Our target is a DUF4145 domain-containing protein from Streptomyces.

Here is its sequence: VGYRSVVERIAKEKGAVGNSLYSKITSLGEQGVPGNIVDAFHEARVVGNDSVHDGLAYSREEIADIAELIGEAIFVLYVQPAERARMAAARAARRLAANASS

And here is the minibinder we start from: DDDDDDDDIAIVFSNPEIRAEIRRLLLLMLEVLLEHKLFTSDPVMIDIAFQFLIHRLRLEFPEYSTEIKNALEAIYRRNVFSSFEEMVRVILSQ

Predicted starting complex, target first:
Amino acid sequence: VGYRSVVERIAKEKGAVGNSLYSKITSLGEQGVPGNIVDAFHEARVVGNDSVHDGLAYSREEIADIAELIGEAIFVLYVQPAERARMAAARAARRLAANASS
Amino acid sequence: DDDDDDDDIAIVFSNPEIRAEIRRLLLLMLEVLLEHKLFTSDPVMIDIAFQFLIHRLRLEFPEYSTEIKNALEAIYRRNVFSSFEEMVRVILSQ
């Protein structure tokens, strides 16, 4: 499973629409996904296409750069929202506890 | 060289703030990957999570940036991980 497949899975789970990976990624931008994330997904799409057609192996630096870009996208799309939700729940629980004790 | 890597591992993993952040990031990523069924046994996904971990730790602890990179890359290089779960276990066992 390549970087292109990872991006396609994320796009599908985030409700991207379209007949191609390009259009699916573009639709995420139209849905409000930040532009730097959209750009990173397009970079992963393009690098994966070139590798498949040319048969080129990724260099260590290229692999690290692609992985970092996709990791940043995963953090923004999944980790930050989950973290914000947990912090909001913790704040709500503290308010409930404080009200009960007053 | 290898001795320097062991020193860097000790520096990083003896620091309780860095250890806590490693644990937090790895467990958050594990939760997300499992909840969304995002290829937890996929070597590409394991590499993505690993590079992200290094990147975030270096931003959070810039004074340990080199040590963090060296330590985590040494652990990664010394192991063959069949899953993200295995990577989490190995790193947290340091």

All the structures and binding outcomes that follow are computed predictions, with no experiments behind them.

We begin with methionine in place of Ala49, in the binder's third helix, where the alanine makes no lasting contact with the target. In the prediction, this substitution appears to boost binding, and we keep it. The methionine rests against the target's Gly71 and Ile74, so the likely gain is a nonpolar side chain reaching a surface that alanine cannot.

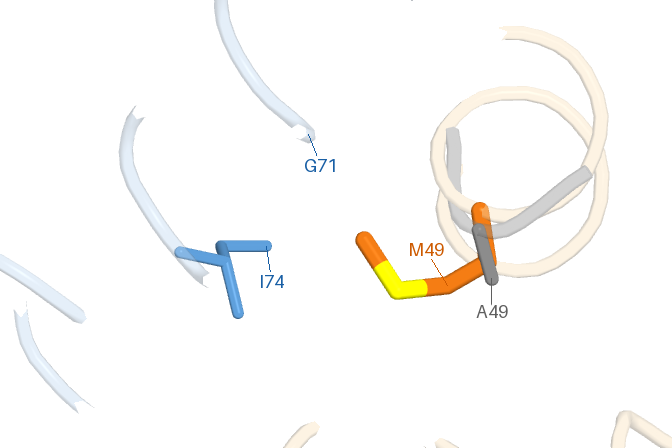
Methionine in place of Ala49 beside target Gly71 and Ile74, with the old side chain gray, the new one orange and the target's residues blue. The close-ups each come from a single predicted structure, whose polar contacts are dashed; some don't hold up in repeat predictions, and the text doesn't count them.

Further along that helix, we try methionine in place of Arg56, which lies against the target's Phe75. With this change, the binder is predicted to fall far short of the best design so far. It has no reliable pose from which to read new contacts. Methionine is long and flexible too, so arginine probably supplies something beyond reach, perhaps its charge.

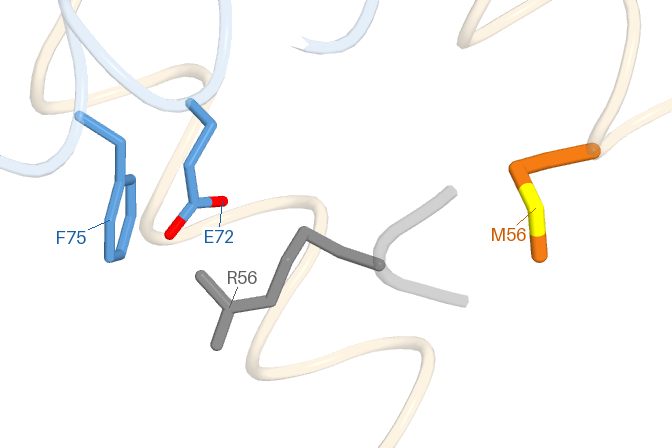
Methionine in place of Arg56, overlaid on the earlier pose with target Glu72 and Phe75.

The next step pairs tryptophan in place of Met45 with glutamate in place of His55. The methionine touches the target's Ile74, and the histidine hydrogen-bonds to its Glu68. When both substitutions are introduced, predicted binding declines, and the binder's placement becomes uncertain. Tryptophan may be too bulky, or glutamate may repel Glu68; we cannot separate the two.

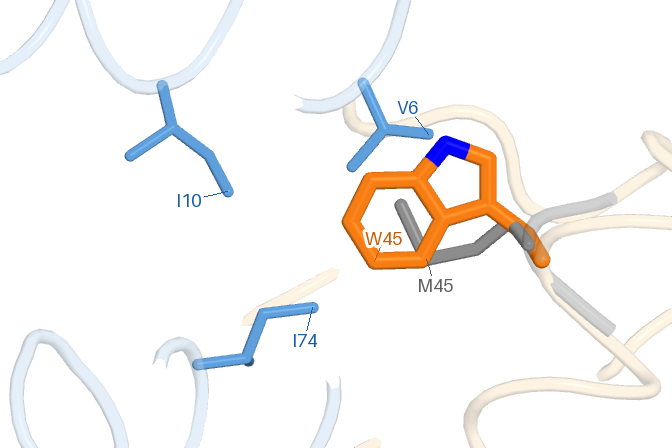
Tryptophan in place of Met45, with target Val6, Ile10 and Ile74.

Now to the loop before the third helix, and tryptophan in place of Phe39, which leans on the target's Arg9. This gives a binder predicted to be comparable to the best design so far, so phenylalanine stays. The larger ring still meets Arg9 and also reaches the target's Val1, apparently to little benefit.

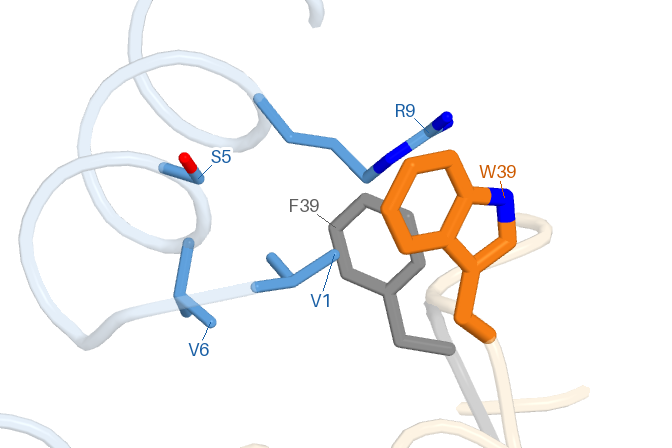
Tryptophan in place of Phe39, with target Val1, Ser5, Val6 and Arg9.

In the binder's second helix, we put phenylalanine in place of Leu25, valine in place of Leu28 and arginine in place of His36. On the target, the first of these old residues grazes Phe75, the second meets Val79 and Glu83, and the third meets Tyr78. Computationally, the set appears neutral, and we leave it behind. Arginine keeps the Tyr78 contact and forms a salt bridge with the target's Glu13, but sits near its positive Lys14. Binder positions 25 and 28 both lose contact, so gains and losses may cancel.

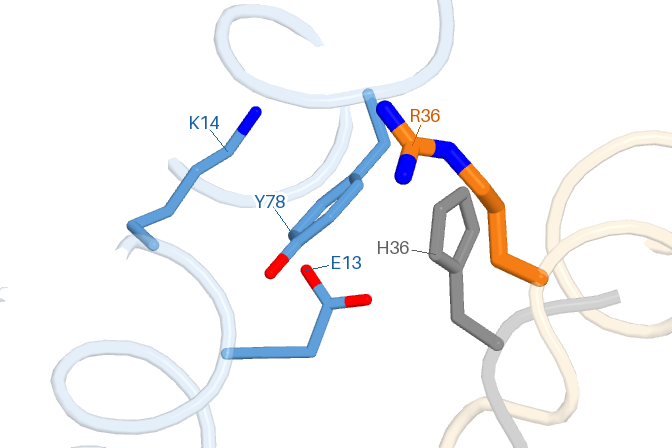
Arginine in place of His36, with target Glu13, Lys14 and Tyr78.

Back in the third helix, take isoleucine in place of Val44 and glycine in place of Arg56. The valine touches the target's Gly2 and Tyr3, the arginine its Phe75. With this pair, the binder is expected to underperform the best design so far by a wide margin. No dependable pose emerges. Glycine removes a side chain and can loosen a helix, though isoleucine may contribute too.

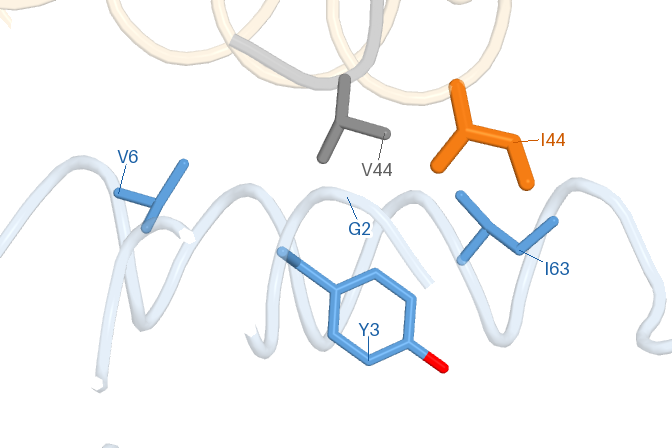
Isoleucine in place of Val44, with target Gly2, Tyr3, Val6 and Ile63.

What about isoleucine in place of His36, with valine in place of Arg56? The old residues contact the target's Tyr78 and Phe75, respectively. When these substitutions go in, modelled binding drops sharply, and the new contacts cannot be trusted. Losing the arginine could be enough to explain it, so we learn little about isoleucine.

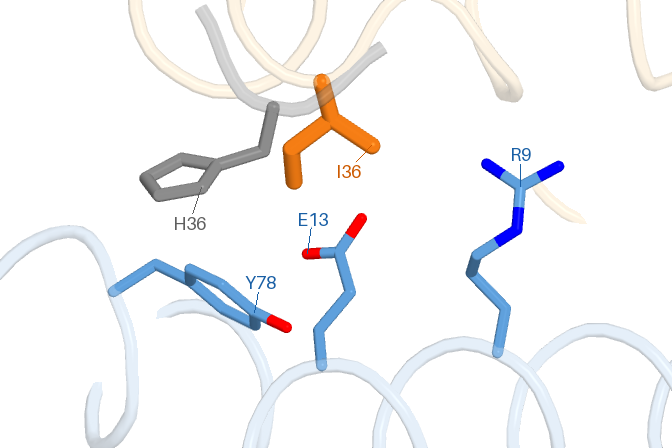
Isoleucine in place of His36, overlaid on the earlier pose with target Arg9, Glu13 and Tyr78.

Next comes aspartate in place of Ile48, a third-helix residue nestled among the target's Tyr3, Val6, Ala67 and Ile70. The result is a far weaker predicted binder than the best design so far, with no clear docking position. That patch is largely nonpolar, and a charged side chain would probably give up its water there for little in return.

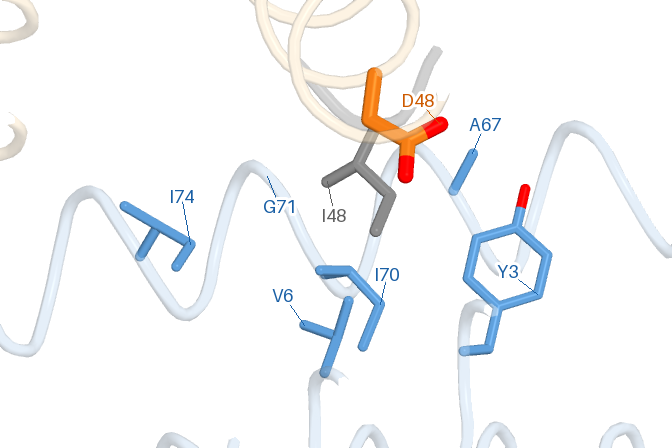
Aspartate in place of Ile48, with target Tyr3, Val6, Ala67, Ile70, Gly71 and Ile74.

We return to the loop for proline in place of Phe39, the ring lying on the target's Arg9. By the calculation, this substitution appears to strengthen binding, and it carries forward. Proline makes no stable contact here. The binder's Met29 takes over from its Met49 on target Ile74, while Met49 also leaves target Gly71, and binder Glu31 loses a salt bridge to target Arg86. These contacts don't explain the gain; proline may stiffen the loop in a useful shape.

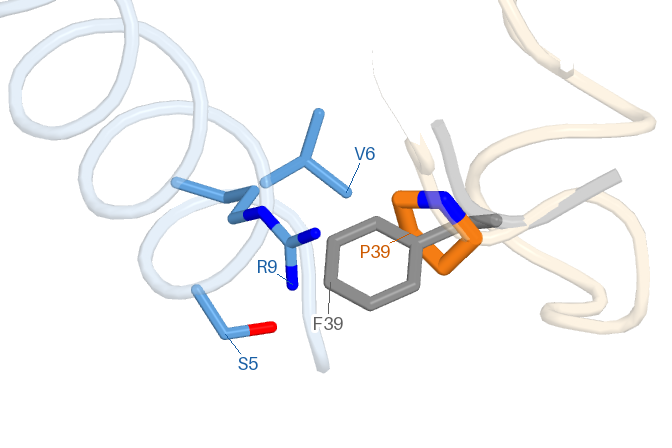
Proline in place of Phe39, with target Ser5, Val6 and Arg9.

The following step combines glycine in place of Lys37, in the loop, with glutamate in place of Asp47, in the third helix. The lysine has a backbone hydrogen bond with the target's Arg9, and the aspartate hydrogen-bonds to its Tyr3. With both changes, the binder is predicted to outbind the best design so far, and we keep them. Glutamate preserves the bond to Tyr3, while glycine only brushes Arg9. A longer reach or an easier loop turn might help, but neither is tested alone.

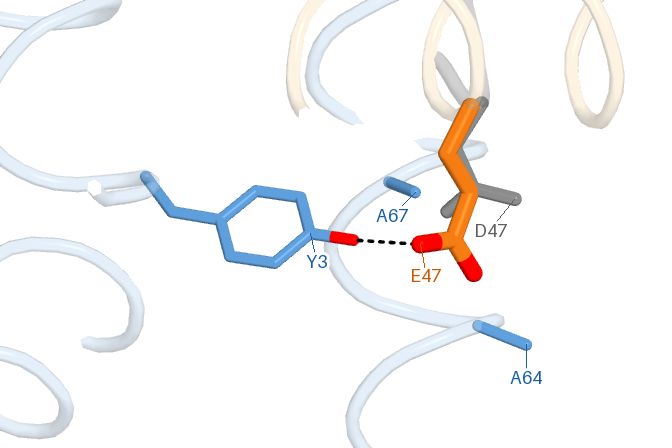
Glutamate in place of Asp47, with target Tyr3, Ala64 and Ala67.

Now consider phenylalanine in place of Leu38, tyrosine in place of Glu47 and phenylalanine in place of Arg56. The loop leucine sits against the target's Arg9, Ile10 and Tyr78, and the glutamate bonds to its Tyr3. The arginine, still on target Phe75, by now also forms a salt bridge with target Glu72. When the three rings are introduced, computed binding falls steeply, leaving no credible pose. Crowding and lost polar contacts are both plausible causes.

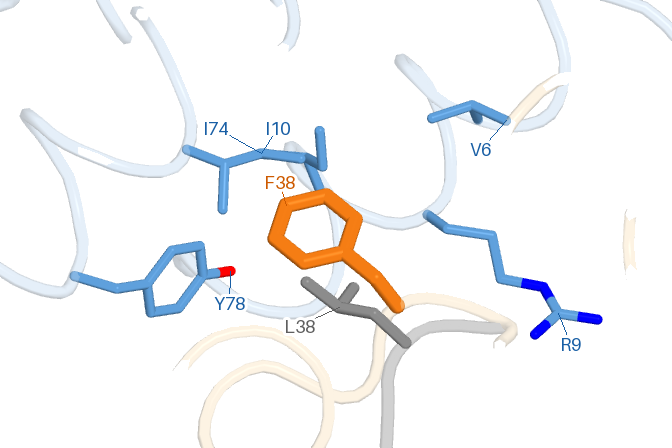
Phenylalanine in place of Leu38, overlaid on the earlier pose with target Val6, Arg9, Ile10, Ile74 and Tyr78.

Then we try valine in place of Leu38 and leucine in place of Val44. The old leucine touches the target's Arg9, Ile10 and Tyr78, and the old valine its Gly2, Tyr3 and Val6. This makes a much weaker predicted binder than the best design so far, and its pose is unresolved. Both positions stay nonpolar, which suggests that size or shape matters at one or both.

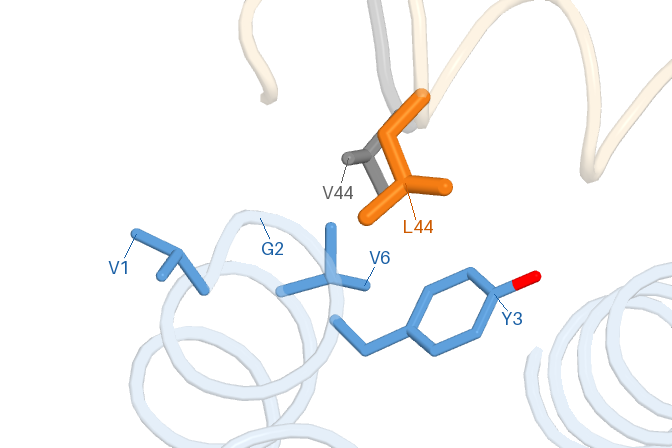
Leucine in place of Val44, with target Val1, Gly2, Tyr3 and Val6.

Our next substitution is leucine in place of His55, which hydrogen-bonds to the target's Glu68 and lies against both Glu68 and Glu72. In the prediction, it appears to compromise binding severely. Leucine touches both glutamates without the hydrogen bond. Elsewhere, the binder's Met29 and Leu33 give way to Met49 on target Ile74, and its Leu38 gives way to Pro39 on target Arg9. A projecting greasy side chain may suit these acids poorly and shift the whole fit.

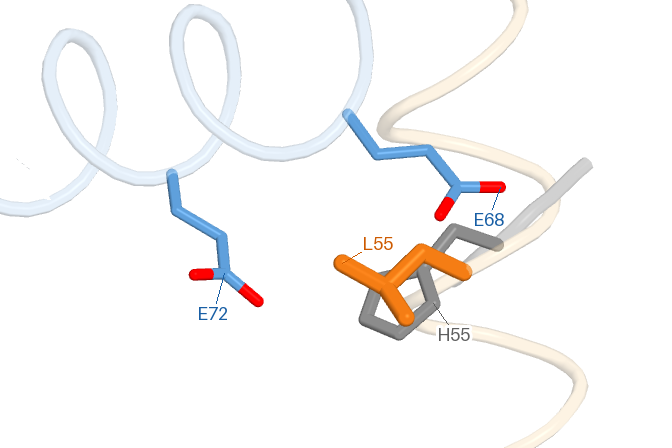
Leucine in place of His55, with target Glu68 and Glu72.

Over in the second helix, we put valine in place of Leu33, which contacts the target's Ile74. With valine there, the modelled binder trails far behind the best design so far. The shorter side chain no longer holds that contact, and the binder's Met29, His36 and Leu38 lose their packing against target Ile74, Glu13 and Arg9, respectively. Leucine's reach seems to help seat this whole stretch.

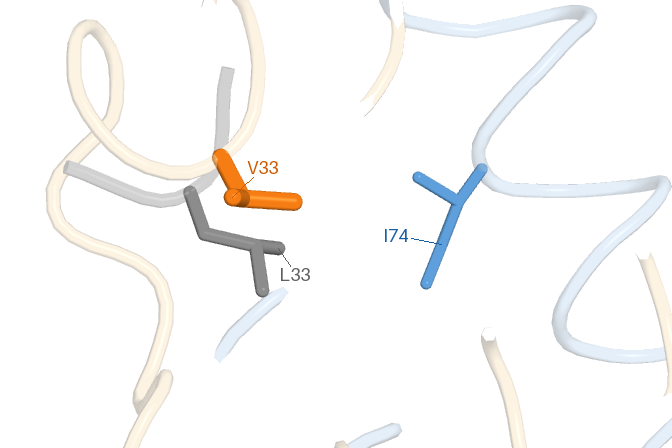
Valine in place of Leu33, with target Ile74.

This step brings alanine in place of Val32, glutamate in place of Ser41 and alanine in place of Val44. The second-helix valine touches the target's Tyr78, the loop serine has no regular partner, and the third-helix valine meets the target's Gly2, Tyr3 and Val6. When all three go in, predicted binding improves, and we keep them. The binder's Ala32 skims target Tyr78 and Val79, its Glu41 finds no partner, and its Ala44 retains target Gly2 and Tyr3. Binder Met29 and Pro39 gain contacts with target Phe75 and Arg9, respectively. Smaller side chains may let their neighbours settle closer, though no single substitution can take the credit.

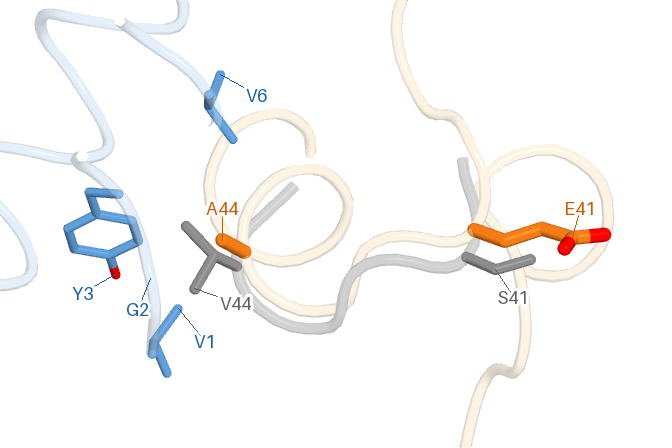
Alanine in place of Val44 and glutamate in place of Ser41, with target Val1, Gly2, Tyr3 and Val6.

Now take leucine in place of Arg56, which pairs with the target's Glu72 and rests on its Phe75. We get a binder computed to be far weaker than the best design so far, with no convincing placement. As with methionine, a nonpolar chain seems unable to stand in for one that offers both packing and positive charge.

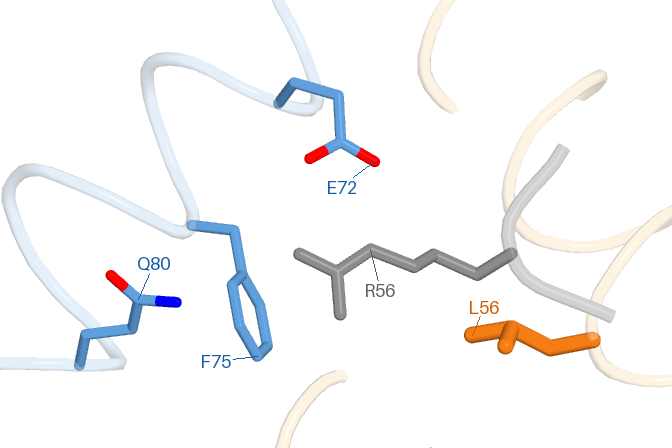
Leucine in place of Arg56, overlaid on the earlier pose with target Glu72, Phe75 and Gln80.

In the binder's fourth helix, we try arginine in place of Lys69, which has no sustained contact with the target. By the calculation, the substitution appears neutral, and lysine stays. Arginine finds no partner either, as we might expect of a like-for-like swap away from the interface.

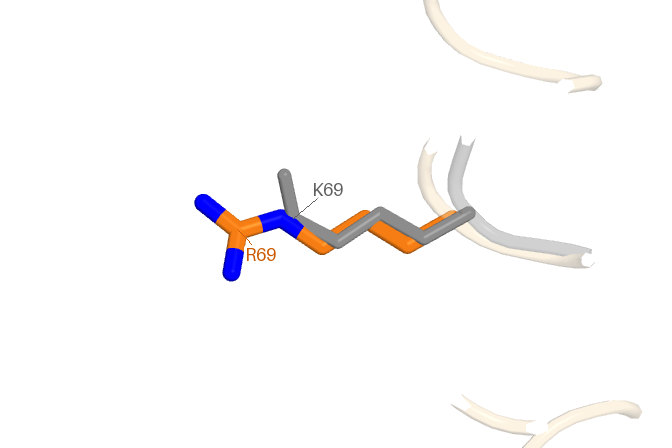
Arginine in place of Lys69, with no target residue near enough to draw.

And what of proline in place of His55, the residue that touches the target's Glu68 and Glu72 and hydrogen-bonds to the former? With proline there, the binder is predicted to roughly match the best design so far, so we retain histidine. Proline just rests against Glu68. Losing the hydrogen bond therefore cannot by itself account for the leucine result, and the contacts don't explain why a residue that usually disrupts helices is tolerated.

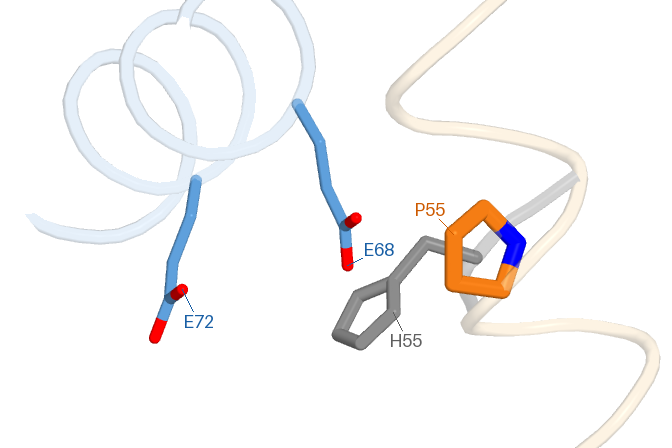
Proline in place of His55, with target Glu68 and Glu72.

That brings us to the best design overall, which carries Ala32, Gly37, Pro39, Glu41, Ala44, Glu47 and Met49, and is predicted to bind far better than our starting point.

Here is its sequence: DDDDDDDDIAIVFSNPEIRAEIRRLLLLMLEALLEHGLPTEDPAMIEIMFQFLIHRLRLEFPEYSTEIKNALEAIYRRNVFSSFEEMVRVILSQ

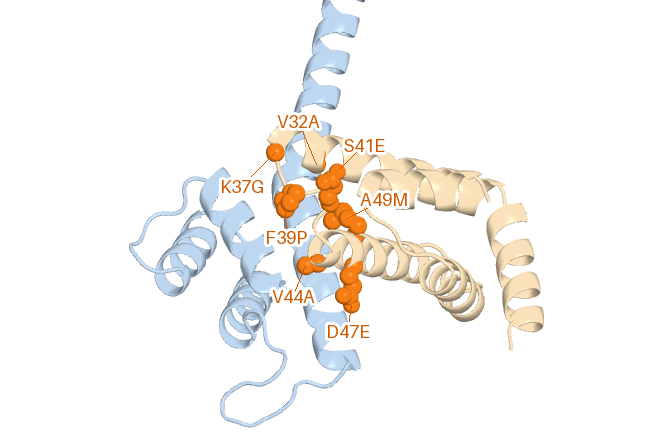
The whole final complex, with the target pale blue, the binder pale orange and the side chains that differ from the start as orange spheres.

So what does this target want? The predictions favor a nonpolar centre on the binder: Ile48 against target Tyr3, Val6, Ala67 and Ile70, and Leu33 reaching target Ile74. The binder's Met29, Met45, Phe52 and Leu38 extend that surface, though none is varied alone. Around it, they favor polar partners, above all binder Arg56 on target Glu72 and Phe75. The favored design also has hydrogen bonds from its His36, Glu47 and His55 to target Glu13, Tyr3 and Glu68, respectively, although the last seems dispensable.

On the binder, methionine at 49 and proline at 39 each help predicted binding when introduced, though the methionine's contacts do not persist. Small residues at 32, 37 and 44 are favored only as parts of combinations. And the predictions tell us what to avoid: replacing Arg56, putting a negative charge at 48, shortening Leu33, or setting leucine at 55 against the target's glutamates.